# Reading a Minibinder Interface on a PepSY-like Protein

A lysine, long, flexible and positively charged, stands at the end of an alanine-rich helix in the putative beta-lactamase-inhibitor-like PepSY-like domain-containing protein. What should a 64-residue minibinder, built from two main helices, offer to this part of its target?

Target sequence: MKKLVFLLVAVASVSFANAQKVSEKEVPAVVKSALQKSHSNAKDLKWEKEKSNYEAGFEVGETDYSVLIDASGKILETEMEIKINKLPANAKAYVAKHYAGQKIKEAAKITDSKGVVTYEAEVKGKDLIFDNSGKFLKEVKD

Starting binder: SLLSDEGLSEEERDRLEEYREMLATIATILTEARNEIESGAKSPREATMIALRAMRAAYEQAQQ

In silico complex, binder last:
Amino acid sequence: MKKLVFLLVAVASVSFANAQKVSEKEVPAVVKSALQKSHSNAKDLKWEKEKSNYEAGFEVGETDYSVLIDASGKILETEMEIKINKLPANAKAYVAKHYAGQKIKEAAKITDSKGVVTYEAEVKGKDLIFDNSGKFLKEVKD
Amino acid sequence: SLLSDEGLSEEERDRLEEYREMLATIATILTEARNEIESGAKSPREATMIALRAMRAAYEQAQQ
């Protein structure tokens, strides 16, 4: 399975949280129910625990998803893998100008609990975060 | 005719879309360089050098 590389923007600004794989039976029923209601067709579902939150990694069709859910079953973030060419043009231009010589390896669309969209582009050793309009917000190592 | 849309494979359509997105990225790079020159934020020589490097990077990204 492709490694899910996610930035959990809503949980912490630059937290170096240690996520641990957990079995489905270790996940609270309210959290599993929240995922089932939001993504009933999830395949290859895997769970990790990060402090007090739970992260579901799964596929819908060929698209990779990661969903961050708190212990009460509230969905905090949804990350959806996208093709690189679906990043905003000014986000791609930013990477080309400031990270010349580095290729974008992966891209994602991140939606928080309030519906706010950000984009993530992975370059060597860093995740670059852009707002919905493609304006650069920050970089996060790893 | 080779002009038929049903003659394009999914791979060919994906490739054309990739080039369209590359050209949109290049257009953004050029617009930003022009604005930098007009505002005086960069010399014409510096802005042109940065734009050329960025356009090369955008092209190389599309060749993956």
């Amino acid at each position: 399975m492709k490694k899910l590389v996610f930035l959990l923007v809503a949980v912490a600004s630059v937290s170096f949280a240690n996520a641990q794989k957990v079995s489905e039976k270790e996940v609270p029923a309210v959290v599993k129910s929240a995922l089932q209601k939001s993504h009933s067709n999830a395949k290859d579902l895997k769970w990790e625990k990060e402090k007090s939150n739970y992260e579901a990694g799964f596929e819908v069709g060929e698209t990779d998803y990661s969903v961050l859910i708190d212990a009460s079953g509230k969905i905090l973030e949804t990350e959806m893998e996208i093709k690189i060419n679906k990043l905003p043009a000014n986000a791609k231009a930013y990477v080309a100008k400031h990270y010349a010589g580095q290729k974008i390896k992966e891209a994602a669309k991140i939606t928080d609990s309030k519906g706010v969209v950000t984009y993530e582009a992975e370059v060597k050793g860093k995740d670059l975060i852009f707002d919905n309009s493609g304006k650069f917000l920050k970089e996060v190592k790893d | 005719s080779l002009l038929s849309d049903e003659g394009l494979s999914e791979e060919e359509r994906d490739r054309l879309e990739e080039y369209r997105e590359m050209l949109a990225t290049i257009a953004t790079i050029l617009t930003e360089a022009r604005n930098e020159i007009e505002s005086g934020a960069k010399s014409p020589r510096e802005a042109t050098m940065i734009a050329l490097r960025a356009m090369r990077a955008a092209y190389e990204q599309a060749q993956q």

That lysine is the target's Lys97. Every residue named here from 83 upward belongs to the target, and those up to 64 belong to the binder. All structures are computer models, and the effects on binding are predictions drawn from them, not measurements. Each variant is compared with the current lead, which at first is the starting binder.

## T25L

What happens when Thr25, in the binder's first helix, becomes leucine? The variant is predicted to bind worse. It trades a small side chain with a hydroxyl for a larger hydrocarbon, but neither design can be placed reliably on the target, so contacts cannot explain the loss.

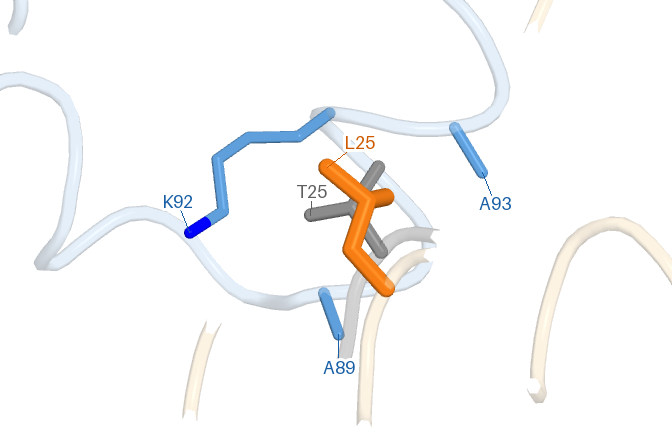
T25L near target Ala89, Lys92 and Ala93, with the old side chain in gray, the new one in orange and target residues in blue. These views use one predicted model apiece and draw its polar contacts as dashes; only those that persist from model to model count as bonds in the text.

## E32I

How does isoleucine fare in place of Glu32, farther along that helix? This change is predicted to be damaging. A negative charge disappears, though without a dependable arrangement for either complex we cannot name a lost partner. Glu32 stays.

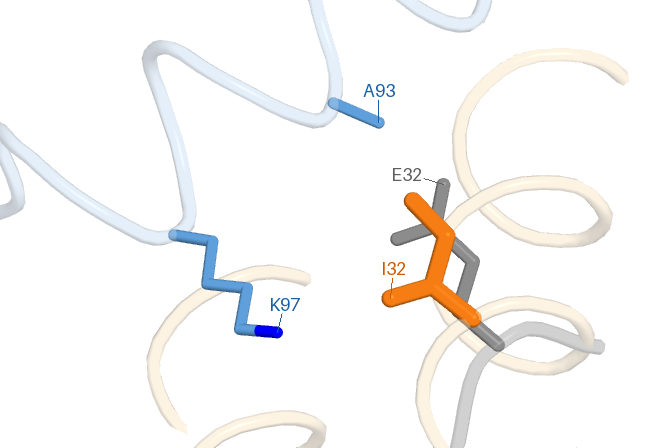
E32I beside target Ala93 and Lys97.

## A54S

What about serine for Ala54, in the second helix? The variant is predicted to bind worse and is set aside. Serine is more polar than alanine and less inclined to form a helix, but both designs dock uncertainly, which leaves the cause open.

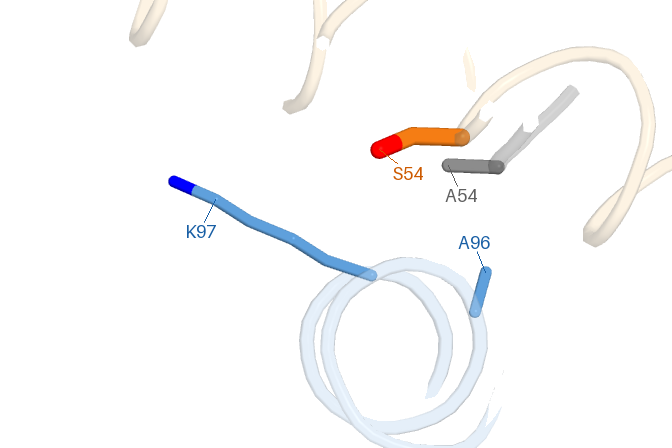
A54S with target Ala96 and Lys97.

## T28V

What if Thr28, in the first helix, becomes valine? The variant is predicted to bind far better and becomes the current lead. The binder now adopts a well-defined position, with Val28 resting against the target's Ala89 and Ala93.

Threonine and valine have nearly the same shape, and the change simply replaces a hydroxyl with a methyl. Alanine side chains offer a hydroxyl no hydrogen bond to make up for lost water, so a wholly nonpolar residue probably suits this patch better.

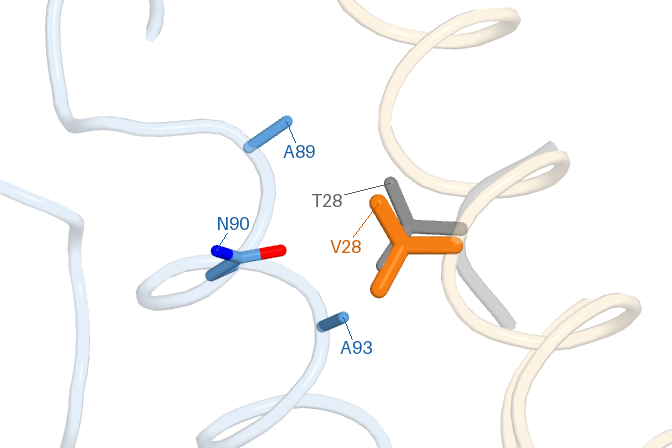
T28V near target Ala89, Asn90 and Ala93.

## R53F

How does phenylalanine compare with Arg53 in the second helix? It is predicted to be damaging, so arginine remains. Arg53 lies against the target's Ala100, whereas Phe53 finds no lasting contact. Arginine has a flexible hydrocarbon stem beneath its charge, which may reach a surface that a rigid ring misses.

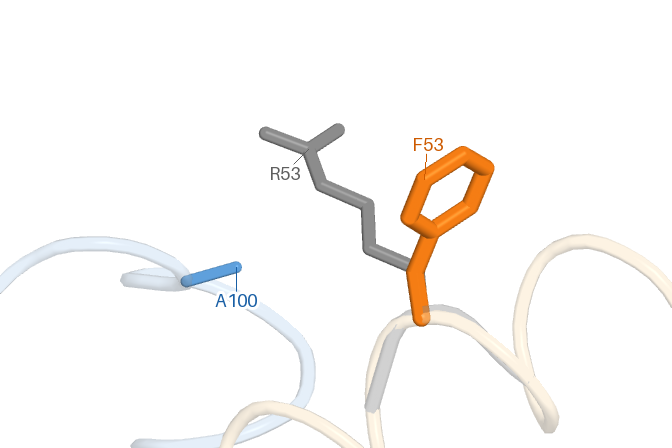
R53F beside target Ala100.

## E32R

What follows from reversing the charge at binder position 32? The variant is predicted to bind far worse. In the current lead, Glu32 forms a salt bridge with the target's Lys97, and with arginine the binder no longer has a clear placement. The likely reason is that an attraction has become a repulsion.

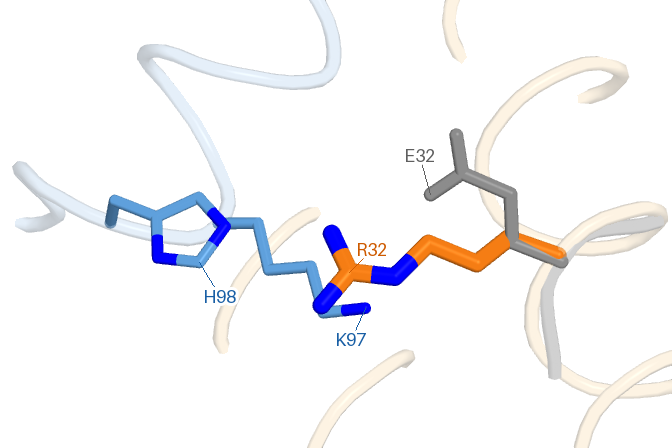
E32R laid onto the earlier design's pose, with target Lys97 and His98.

## E18Q

What does glutamine do in place of Glu18, early in the first helix? The change is predicted to be advantageous and joins Val28 in the current lead. Either side chain only grazes the target's Asn85, but elsewhere the binder's Ala54 gains contact with target Ala96. Removing the charge may let the binder settle differently, although the local contacts do not explain the gain.

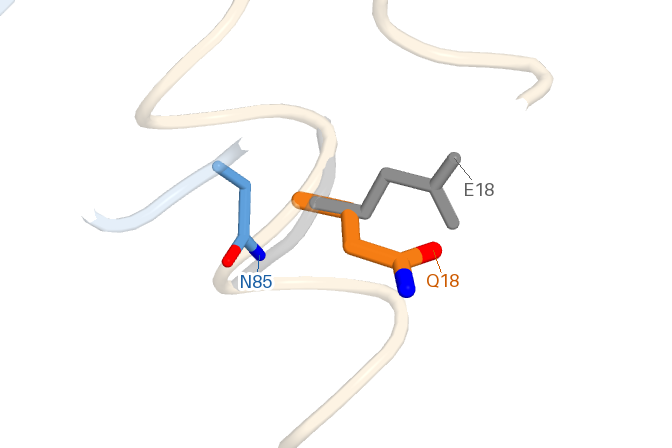
E18Q next to target Asn85.

## T25Q

And if the binder's Thr25 becomes glutamine? This variant is predicted to bind far worse. Thr25 nestles against the target's Lys92 and Ala93, while glutamine leaves the docking uncertain. Since nonpolar leucine also lost ground in the starting binder, size is a plausible common cause: there may be room here only for a short side chain.

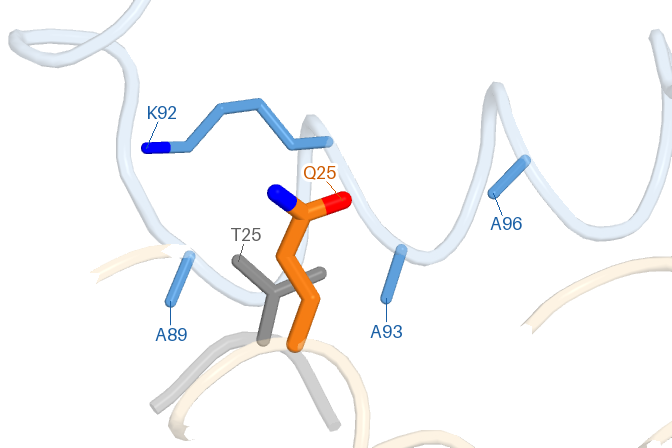
T25Q among target Ala89, Lys92, Ala93 and Ala96.

## A58S

What comes of adding a hydroxyl to Ala58 in the second helix? Serine is predicted to be damaging, and alanine is kept. Both merely brush the target's Ala96, so the contacts offer no explanation. A less stable helix is one possibility.

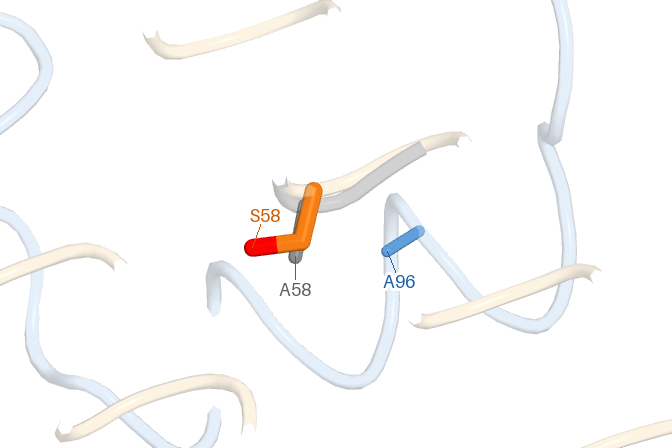
A58S near target Ala96.

## E21F

How does the first helix take phenylalanine in place of Glu21? The variant is predicted to bind far worse. Glu21 leans on the target's Asn85 and forms a salt bridge with Lys92, whereas the variant settles into no reliable position. A bulky ring probably crowds this polar spot, and it has no hydrogen-bonding group to offer in return.

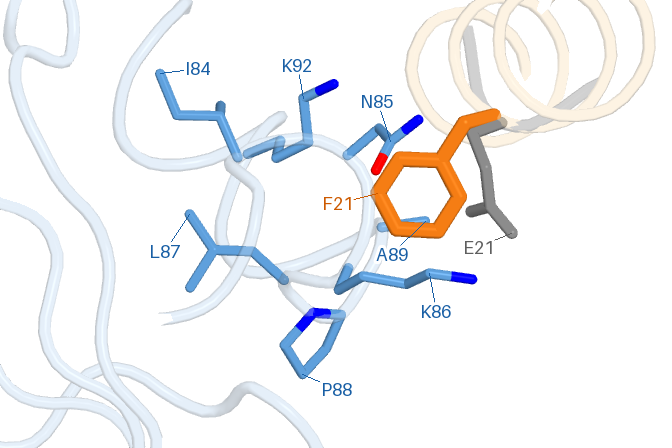
E21F with target residues including Asn85, Ala89 and Lys92.

## Q64E

What happens when the binder's terminal Gln64 becomes glutamate? The change is predicted to be damaging. Gln64 touches the target's Ile84 and Lys103 and hydrogen-bonds to the backbone of Ile104, but Glu64 keeps only the Lys103 contact. Glutamine's amide can donate a hydrogen bond and a carboxylate cannot, which may matter more than having a lysine nearby.

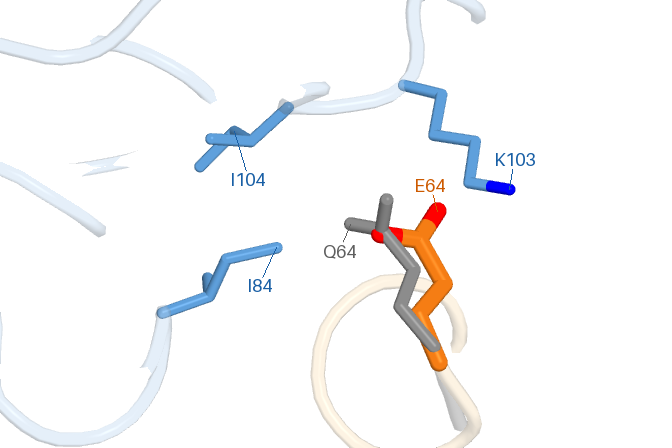
Q64E beside target Ile84, Lys103 and Ile104.

## R53P

What about proline for the binder's Arg53? The variant is predicted to bind worse. As with phenylalanine, the contact with target Ala100 goes, suggesting that it is worth keeping, and proline may also distort the helix. A close approach between the positive charges of binder Lys42 and target Lys97 disappears too, but any relief is evidently insufficient.

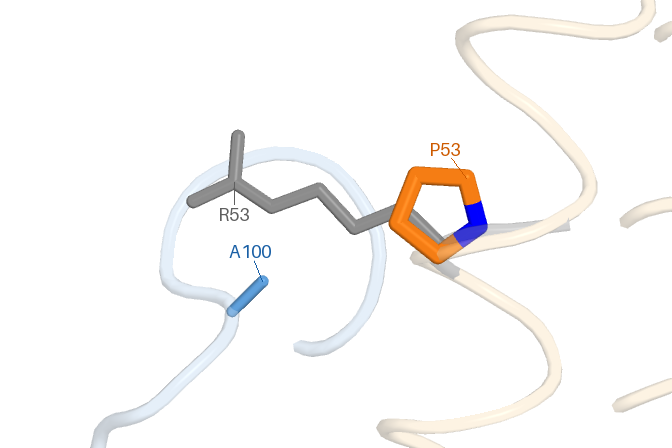
R53P near target Ala100.

## E21S

How does serine fare in place of the binder's Glu21? The variant is predicted to bind better and takes over as the current lead. The salt bridge is gone, but Ser21 still rests on the target's Asn85 and now hydrogen-bonds to its backbone. It also hydrogen-bonds to Lys92, through both side chain and backbone.

Nearby, binder Asp14 gains a salt bridge with target Lys83, and binder Gln18 settles against Asn85. A small polar residue seems to let this end of the helix draw closer, which would also fit the result with bulky phenylalanine.

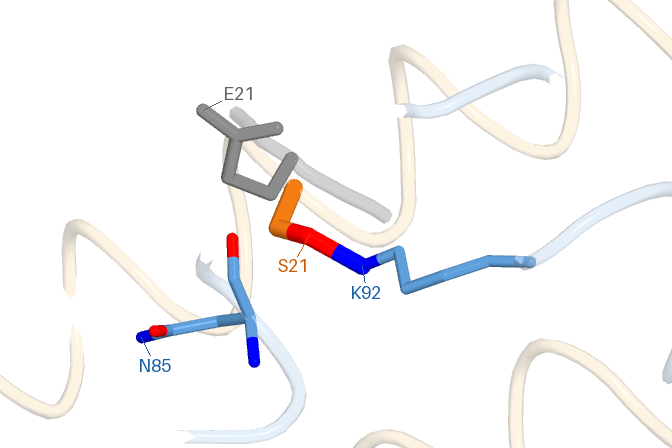
E21S with target Asn85 and Lys92.

## M22R

What if the neighboring Met22 becomes arginine? This change is predicted to be damaging. Methionine only skims the target's Lys92, and arginine makes no persistent contact. Binder Gln18 also loses its fit against Asn85, and Gln64 its hydrogen bond to Ile104. An added positive charge near a lysine-rich surface may nudge the whole binder.

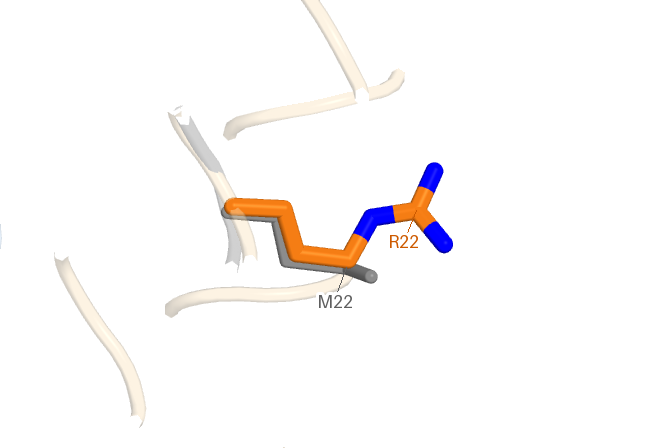
M22R, with no target residue close enough to be drawn.

## E36D

What does shortening Glu36 to aspartate do, late in the first helix? It is predicted to be tolerated, with essentially no difference, and the current lead stands. Glu36 forms a salt bridge with the target's Lys97 that the shorter Asp36 does not maintain. That bridge appears dispensable, perhaps because Glu32 already pairs with the same lysine.

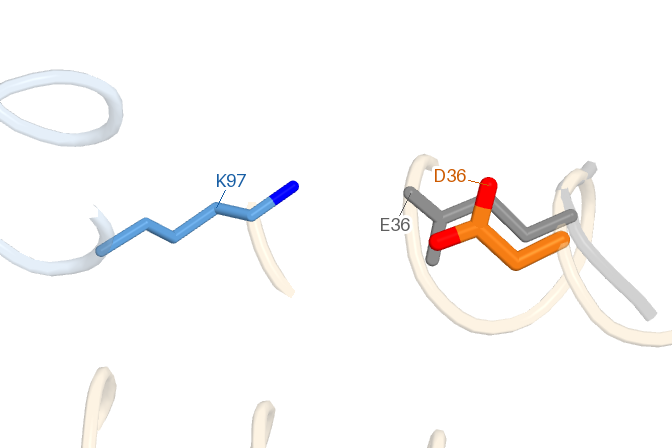
E36D near target Lys97.

## Q61V

How does valine compare with Gln61, near the end of the second helix? The variant is predicted to bind far worse. Gln61 hydrogen-bonds to the backbone of the target's Lys92 and lies against Ile104. Valine makes only glancing contact with Ile84, Gln102 and Ile104, and binder Gln18 loosens from Asn85. The position seems to need glutamine's reach and polar tip.

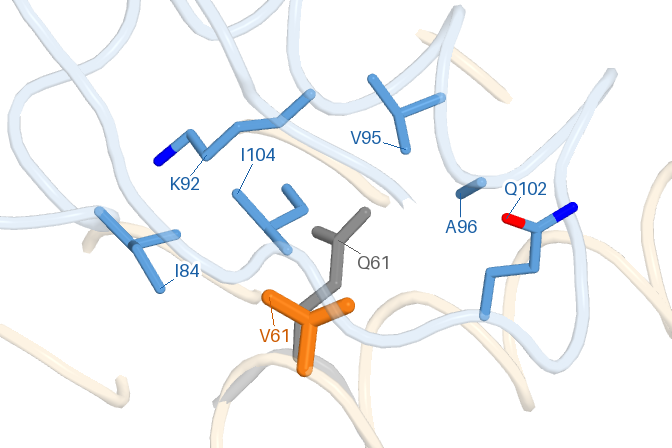
Q61V among target residues including Ile84, Lys92, Gln102 and Ile104.

## E32H

What happens with histidine in place of the binder's Glu32? It is predicted to be highly damaging. Glutamate's salt bridge to target Lys97 is forfeited, and the complex has no dependable arrangement. Isoleucine, arginine and histidine differ greatly, yet all lack a negative charge and all fare worse, pointing to that charge as the useful feature.

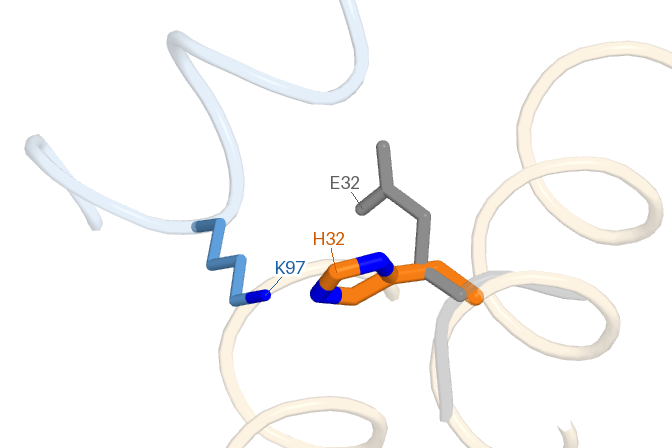
E32H laid onto the earlier design's pose, beside target Lys97.

## A54S in the current lead

What does serine do at binder position 54 now that the surrounding design has changed? Here it is predicted to be tolerated, with no real gain, so alanine stays. Ala54 sits snugly on the target's Ala96 and Lys97, while serine touches them lightly and binder Gln18 eases away from Asn85. These losses appear to cost little. The same change was unfavorable in the starting binder, so its effect seems to depend on context.

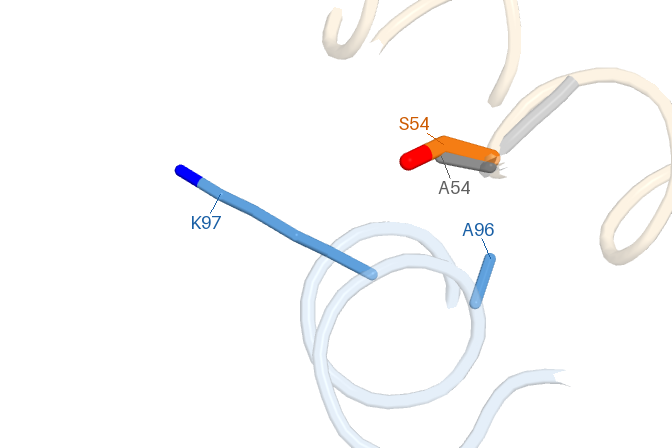
A54S in the current lead, with target Ala96 and Lys97.

## A57I

What if Ala57, in the second helix, grows to isoleucine? The variant is predicted to bind worse. Both residues contact the target's Ala96 and Ala100, but binder Gln61 shifts its hydrogen bond from the backbone of Lys92 to that of Ile104. Gln64 loses its own bond to Ile104, and Gln18 its fit against Asn85. The extra bulk probably props the helix out of position.

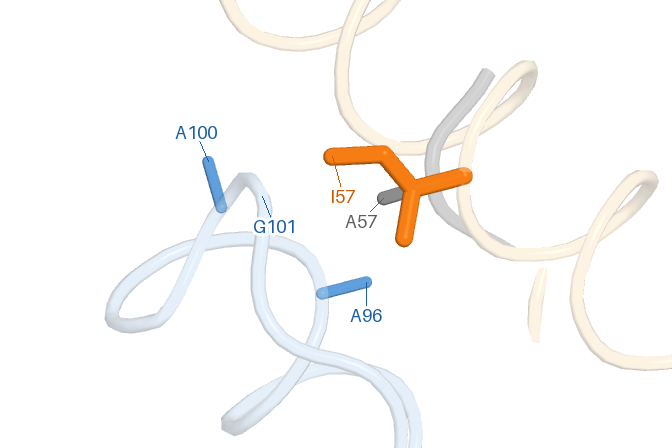
A57I beside target Ala96, Ala100 and Gly101.

## E18Q+E21S+T28V

Which design comes out ahead? The best overall carries E18Q+E21S+T28V. It is predicted to bind far better than the starting binder, with a confidently modelled interface.

Final binder: SLLSDEGLSEEERDRLEQYRSMLATIAVILTEARNEIESGAKSPREATMIALRAMRAAYEQAQQ

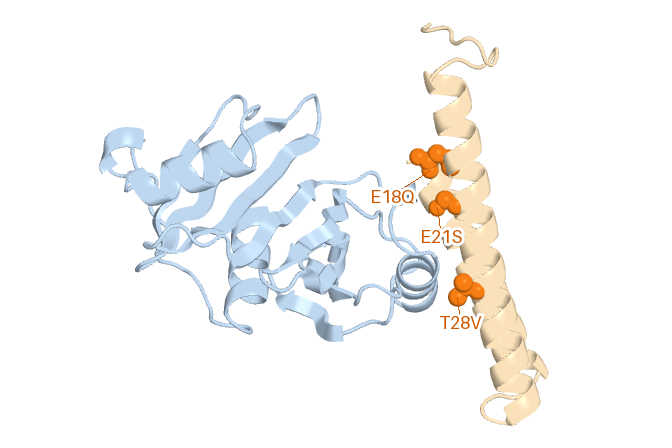
The whole final complex, with the target in pale blue, the binder in pale orange and side chains that differ from the start as orange spheres.

So what does this target want from a binder? Along the first helix, the predictions favor compact side chains matched to their surroundings: polar Ser21 by the target's Asn85 and Lys92, short Thr25 against Lys92 and Ala93, and above all nonpolar Val28 over Ala89 and Ala93. They favor negative charge selectively. Glu32 opposite Lys97 appears crucial, whereas the salt bridge from position 36 can be spared, and neutral glutamine and serine outperform glutamate at positions 18 and 21.

Along the second helix and at the chain's end, the predictions favor Arg53 reaching target Ala100, alanine at 57 and 58, and a small residue at 54. Gln61 and Gln64 supply amides that hydrogen-bond to the target's backbone.

They argue against added bulk at binder positions 21, 25 and 57, arginine at 22, a ring at 53, and giving up either the acid at 32 or the glutamines at 61 and 64. On this alanine-rich surface, the models prefer a close fit of small side chains, flanked by well-placed polar partners.